Interviewer: How does a binder cover a greasy helical surface while satisfying the polar and charged groups around it? That is the problem posed by this site on a bacterial plasmid stabilization system protein.

The target is: MKVSFHPEAKKELLEAINYYNEFNDQLGLEFVKEFYSATERIKLFPGAWSKLSNNTRRCLLNRFPYGIIYTVKDEQIIILAVMQLNKKPKLLEKQGIIAFYLI

The starting minibinder, of 87 residues, is: NDDEEEGKHTLVSLKLVLRVFARNDWKGKEKRLEEVLPRIVKGVKMVLEGASVEEGAKLLEDEEDKRKLRKILRLVSENKGVFEFFL

In silico complex, binder last:
Amino acid sequence: MKVSFHPEAKKELLEAINYYNEFNDQLGLEFVKEFYSATERIKLFPGAWSKLSNNTRRCLLNRFPYGIIYTVKDEQIIILAVMQLNKKPKLLEKQGIIAFYLI
Amino acid sequence: NDDEEEGKHTLVSLKLVLRVFARNDWKGKEKRLEEVLPRIVKGVKMVLEGASVEEGAKLLEDEEDKRKLRKILRLVSENKGVFEFFL
Repeated sequence: MKVSFHPEAKKELLEAINYYNEFNDQLGLEFVKEFYSATERIKLFPGAWSKLSNNTRRCLLNRFPYGIIYTVKDEQIIILAVMQLNKKPKLLEKQGIIAFYLI
Repeated sequence: NDDEEEGKHTLVSLKLVLRVFARNDWKGKEKRLEEVLPRIVKGVKMVLEGASVEEGAKLLEDEEDKRKLRKILRLVSENKGVFEFFL
């Protein structure tokens, strides 16, 4: 089964890789490796993740606060977006407690 | 693939990823990075096809650039499946 990218999803992926790479090279690589692993799971089990709409689904990464939004069309996976998930509410920040989503 | 009107999209994707990984080592020399980036891409493809890190690094002449390219090529050699995803 083929995997293809919508142009916006490709841009989002590269931006995410760059974001983590600015902390250190190993973190950017770990993001790419987990993204690759997630796309391989989607190829094996395209119907396994929750629907986001009638024809789109979202697969969450394990270690990084990102979701892969995809659709299945003509027996191929089309990745529509690579989206950062929301951070914790500002109430937690006012309490001086900030959960870092990268870990 | 469907966005491949130009038929060159996969090559552009690998180039963009390698630019990201090379950015820190060429910090302050971004113009030089853009000049050598096509040879970095070629060296990566050579290693993905089975060439040694040293064979790929010979594509650059400057010893400091070679040192940086060897770092990239070792990363690629250790993670071939990841980088093949962008071909």

Designer: Every structure and binding effect here is computed by a model rather than measured. Each candidate is compared with its parent, the best design up to that point.

Interviewer: Binder R23, in helix 1, hydrogen-bonds to target N18. Does R23->V improve binding?

Designer: No, predicted binding stays about the same, and the parent stands. Valine makes no lasting contact, and binder N24 loses its hydrogen bond to target D25. Those bonds seem to add little here.

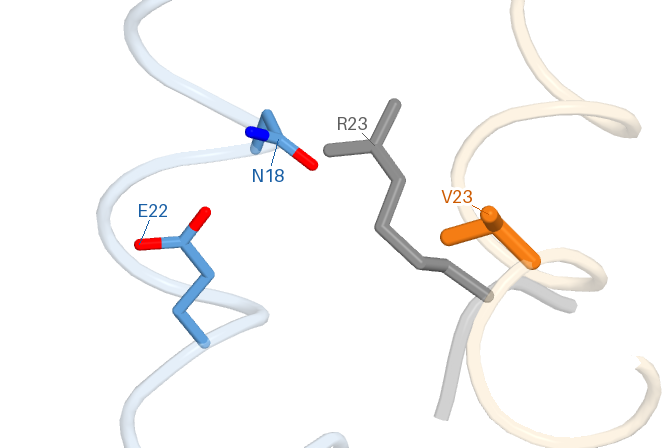
R23->V near target N18 and E22, with the old side chain gray, the new one orange and target residues blue. Throughout, dashed lines are the polar contacts of just the one model drawn; the text goes by what most predictions agree on, which may be fewer bonds.

Interviewer: Binder N1 has no stable contact, while V82 in helix 5 rests on target V32 and K33. Is N1->L with V82->N better, worse or the same?

Designer: Far worse in the prediction, so both are dropped. No reliable bound arrangement emerges. Burying an amide against nonpolar atoms is a plausible cause, though neither mutation is isolated.

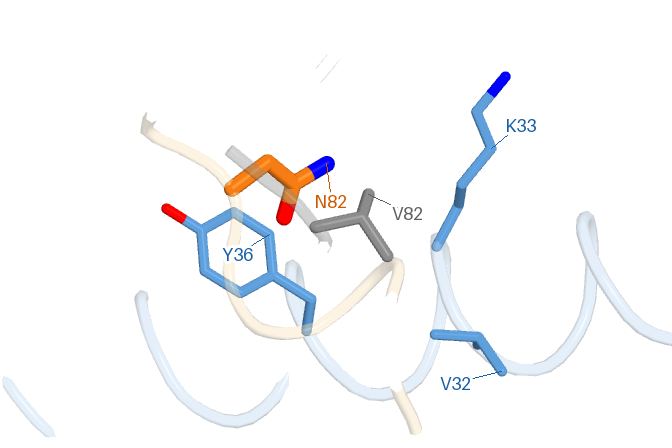
V82->N, overlaid on the parent's pose, with target V32, K33 and Y36.

Interviewer: Binder F21, in helix 1, lies against target I17, G28, L29 and V32. Does F21->L make the binder stick better?

Designer: Yes, predicted binding improves greatly, and this becomes the parent. Leucine itself packs only against target G28, but binder H9 now meets target H6, and binder T10 and V12 reach target K10. The smaller side chain may let the binder settle more fully onto the site.

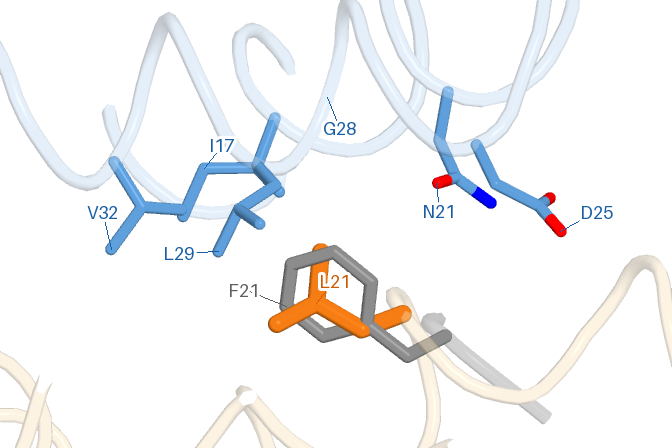
F21->L among target I17, G28, L29 and V32.

Interviewer: Binder L75, in helix 4, touches target L29. How does L75->R rank?

Designer: Above the parent in predicted binding, so it is kept. Arginine retains the contact with target L29, lies along target D25 and hydrogen-bonds to that residue's backbone. Its long stem and polar tip probably suit this border between greasy and acidic surface.

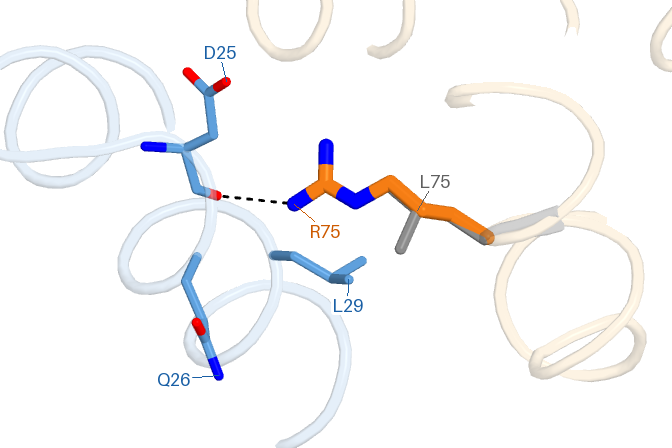
L75->R beside target D25, Q26 and L29.

Interviewer: Binder loop residue N79 touches target K33, and F85 in helix 5 sits against target F5, Y36 and T39. Does N79->L with F85->I help?

Designer: No, it is predicted to bind far worse, and the parent stays. The complex cannot be placed with confidence. Isoleucine may fail to fill the ring's space between the target's aromatics, but the loop mutation could also contribute.

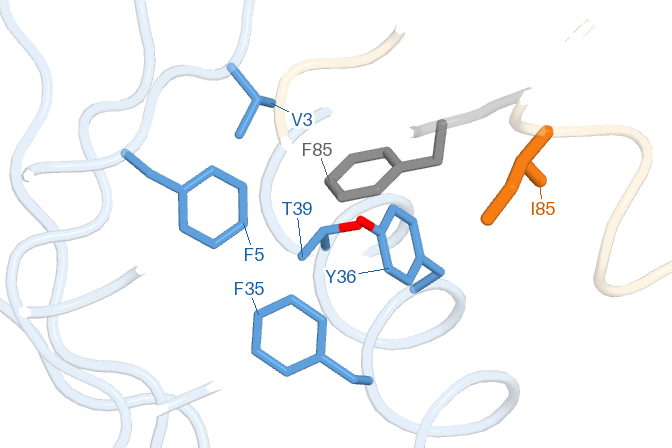
F85->I with target V3, F5, F35, Y36 and T39.

Interviewer: The binder's D25, in helix 1, is close to the target's own D25, pairing two negative charges. Is D25->L better, worse or the same?

Designer: About the same by prediction, so it is not kept. Leucine only grazes target D25, and binder R75 loses its bond to that backbone. Either the repulsion is mild or that loss offsets its relief.

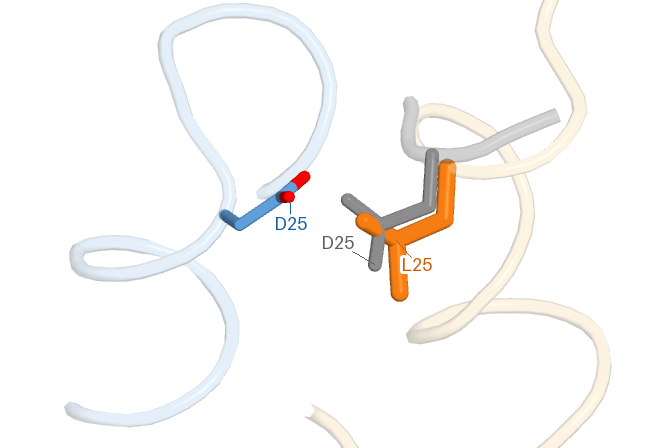
Binder D25->L opposite target D25.

Interviewer: Binder L16 in helix 1 contacts target L14, and G81 in helix 5 just brushes target Y36. Do L16->A and G81->D tighten the hold?

Designer: Yes, modelled binding improves, and both go forward. Alanine still reaches target L14, while aspartate packs against target Y36. Less bulk at one spot or more surface at the other could explain it.

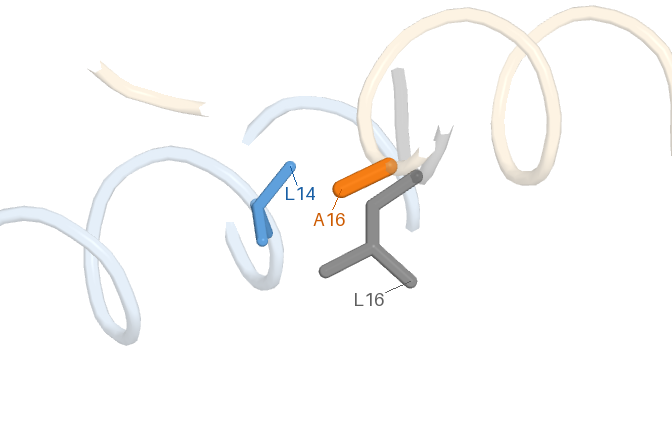
L16->A next to target L14.

Interviewer: In this parent, binder D25 still faces target D25. Where does D25->L rank now?

Designer: Level with the parent in the prediction, so aspartate stays. Again leucine hardly meets the target, and binder R75 loses its backbone bond. Removing this charge brings no evident benefit in either background.

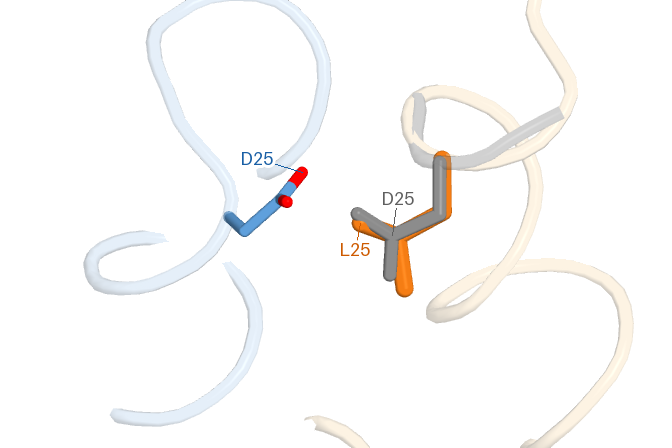
Binder D25->L in this parent, beside target D25.

Interviewer: Binder loop residue H9 rests on target F5, H6 and I78. Does H9->F raise binding?

Designer: No, computed binding is about unchanged, and histidine stays. Phenylalanine keeps target H6 and I78 but loses F5, suggesting that a greasier ring has little to add here.

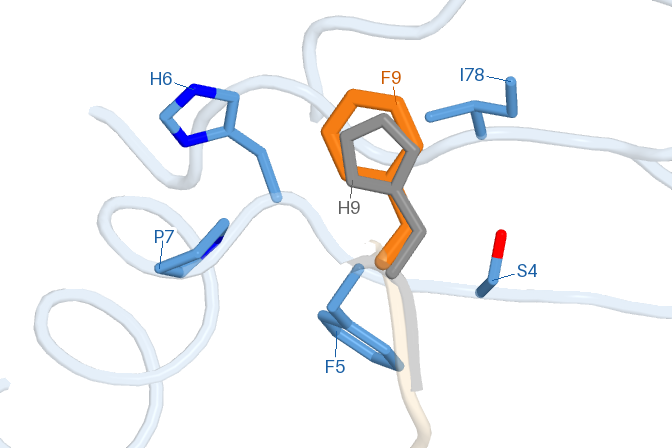
H9->F near target F5, H6, P7 and I78.

Interviewer: Binder loop residue L11 skims target V3, F5 and K10. Binder V20, in helix 1, contacts target I17 and N18, with a backbone hydrogen bond to N21. Is L11->G with V20->N better, worse or the same?

Designer: Better, as predicted binding goes, and both join the parent. Asparagine keeps valine's contacts and adds a hydrogen bond to the backbone of target L14, while binder V17 gains target I17. Glycine scarcely touches the target. The new bond or a more flexible loop might be responsible, but the pair cannot be separated.

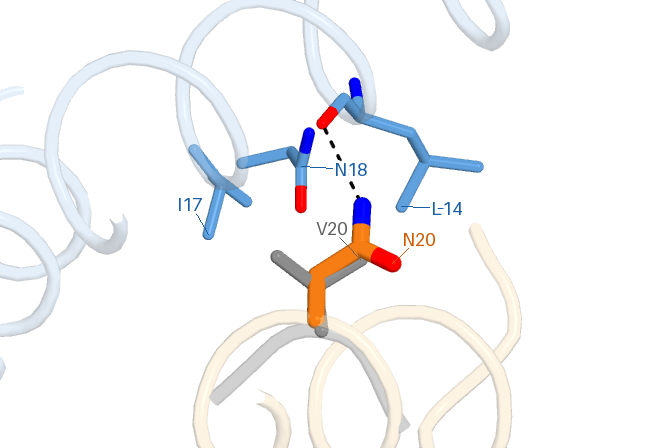
V20->N beside target L14, I17 and N18.

Interviewer: Binder E6, in a loop, makes no persistent target contact. Does E6->N make it stick better?

Designer: No, expected binding stays roughly where it was, and the parent is unchanged. Asparagine finds no steady partner either, presumably because this position lies outside the interface.

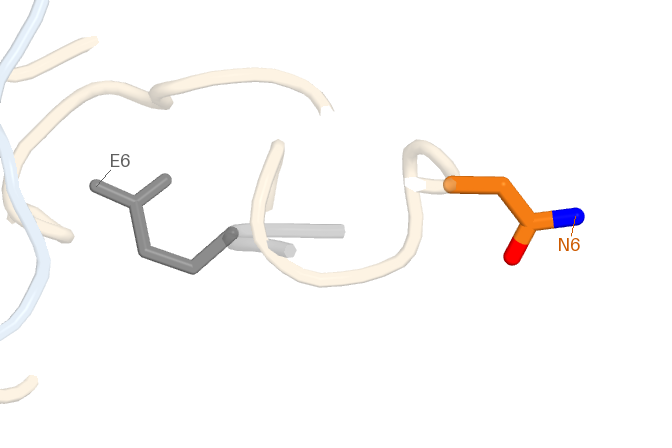
E6->N, with the parent overlaid on the new pose and no target residue close enough to draw.

Interviewer: Binder N24, in helix 1, hydrogen-bonds to target D25 and the backbone of N21. Binder R75 lies on target D25 and L29, bonding to Q26 and the D25 backbone. How does N24->L with R75->Y rank?

Designer: Below the parent in predicted binding, so neither is kept. Leucine touches target N24 and has a backbone bond to N21. Tyrosine keeps target L29 and bonds to E30. Binder N79 and F83 lose their packing. Giving up the hydrogen bonds around target D25 and Q26 may cost more than the replacements return.

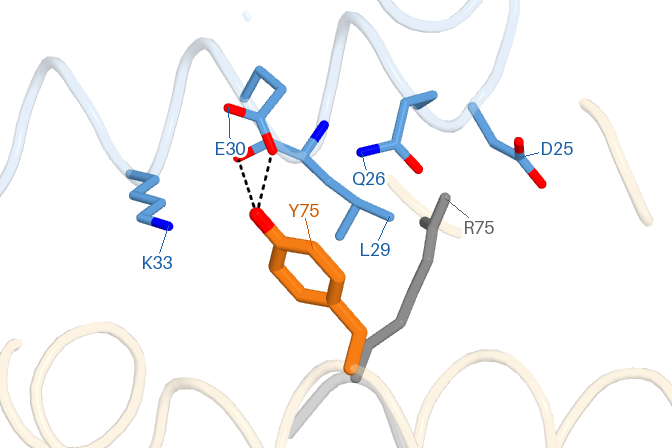
R75->Y with target D25, Q26, L29, E30 and K33.

Interviewer: What about changing only binder N24, with its bonds to target N21 and D25? Does N24->M help?

Designer: No, predicted binding is about the same, and asparagine stays. Methionine trades those bonds for packing against target E22, while binder R75 gains a salt bridge to target D25. This tolerance hints that losing arginine was the larger problem in the previous candidate.

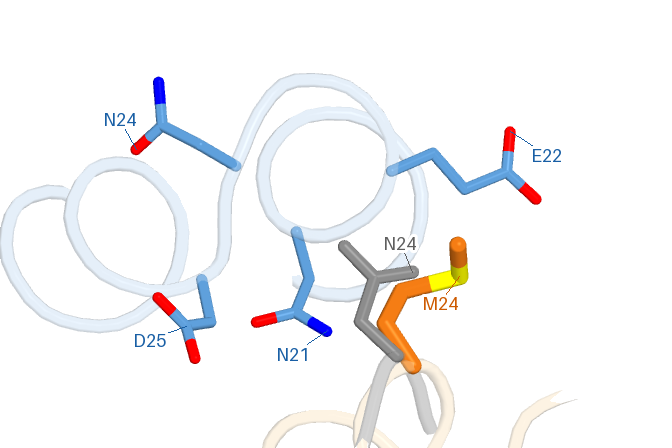
Binder N24->M near target N21, E22, N24 and D25.

Interviewer: Binder N20 contacts target I17, N18 and N21, and bonds to the L14 backbone. Is N20->L better, worse or the same?

Designer: Much the same in the model, so the parent holds. Leucine swaps the bond to target L14 for packing and keeps the other contacts, though binder L21 loses target I17. Nonpolar contact can apparently stand in for that hydrogen bond.

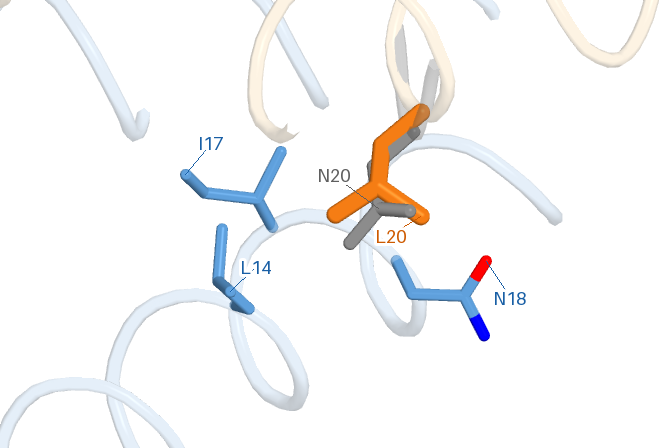
N20->L against target L14, I17 and N18.

Interviewer: Binder loop residue T10 pairs backbone to backbone with target F5, on a strand. Binder F86, in helix 5, presses on target V32. Do T10->I and F86->M improve the grip?

Designer: No, they make predicted binding far worse and are discarded. Isoleucine only brushes target V3, S4 and F5, without the backbone bond, and methionine hardly reaches target V32. Two anchors seem to loosen together, and either could account for the drop.

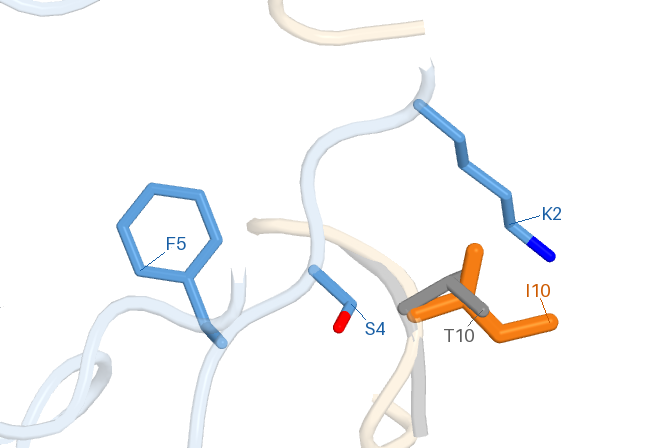
T10->I alongside target K2, S4 and F5.

Interviewer: Binder R23 bonds to target N18, and binder F85 nestles among target V3, F5, Y36 and T39. Where does R23->V with F85->L rank?

Designer: Far below the parent by prediction, so both are dropped. Valine just grazes target N18, and leucine keeps only target Y36. Binder T10 shifts from target F5 to Y36, and binder V12 loses target L13 and L14. Since R23->V alone changes little in the starting design, losing the ring is the likelier cause, perhaps because it also helps position that loop.

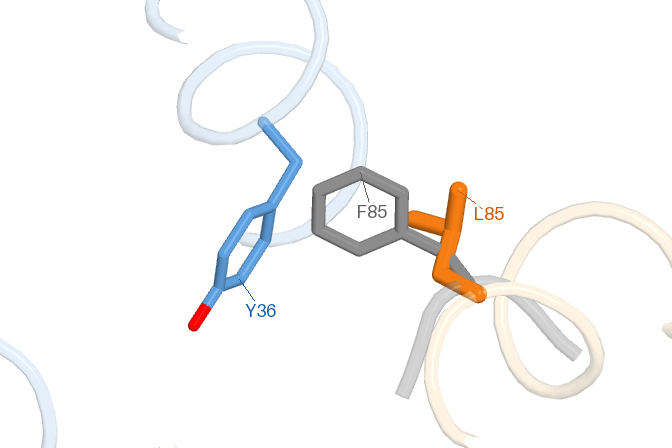
F85->L near target Y36, with the parent overlaid on the new pose.

Interviewer: Binder R75 engages target D25, Q26 and L29, while binder F86 covers target V32. Does R75->L with F86->V bind better?

Designer: No, predicted binding is far worse, with no trustworthy docked structure, and the parent stays. R75->L undoes an earlier gain, and valine may be too short to replace the ring. Earlier designs dock with binder L75, which casts suspicion on F86->V without isolating it.

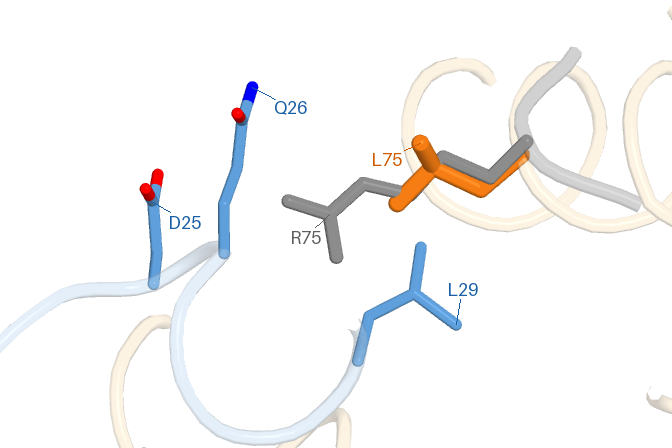
R75->L beside target D25, Q26 and L29.

Interviewer: Which design comes out best overall?

Designer: The one carrying L11->G, L16->A, V20->N, F21->L, L75->R and G81->D. It is predicted to bind far better than the start, with a confidently modelled interface.

Its sequence is: NDDEEEGKHTGVSLKAVLRNLARNDWKGKEKRLEEVLPRIVKGVKMVLEGASVEEGAKLLEDEEDKRKLRKILRRVSENKDVFEFFL

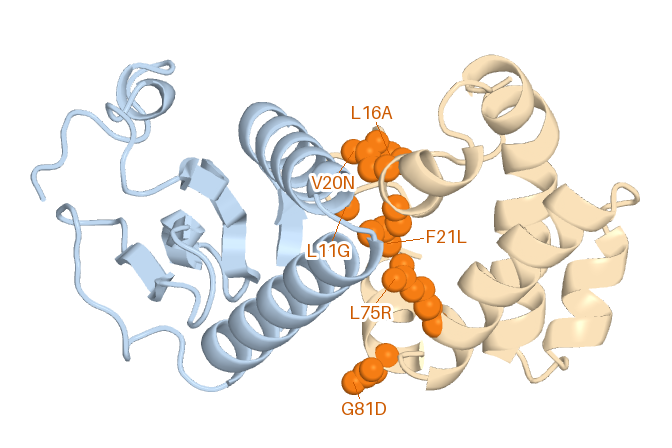
The whole complex, with the target pale blue, the binder pale orange and side chains that differ from the start as orange spheres.

Interviewer: So what does this target want from a binder?

Designer: The predictions favor modestly sized side chains along target L14, I17 and G28, supplied by binder V12, A16, V17 and especially L21, where leucine does far better than phenylalanine. Binder position 20 accepts asparagine or leucine. At the acidic rim, they favor arginine at binder position 75, spanning target L29 and D25 beside the salt bridge from binder K71.

They also favor keeping binder V82, F85 and F86 on the patch formed by target F5, V32 and Y36, and the backbone pairing of binder T10 with target F5. Avoid making binder position 82 polar or replacing those two rings with nonaromatic side chains: every such candidate falls sharply in predicted binding, although each carries a second mutation. The single substitutions at binder positions 6, 9, 23, 24 and 25 make little predicted difference.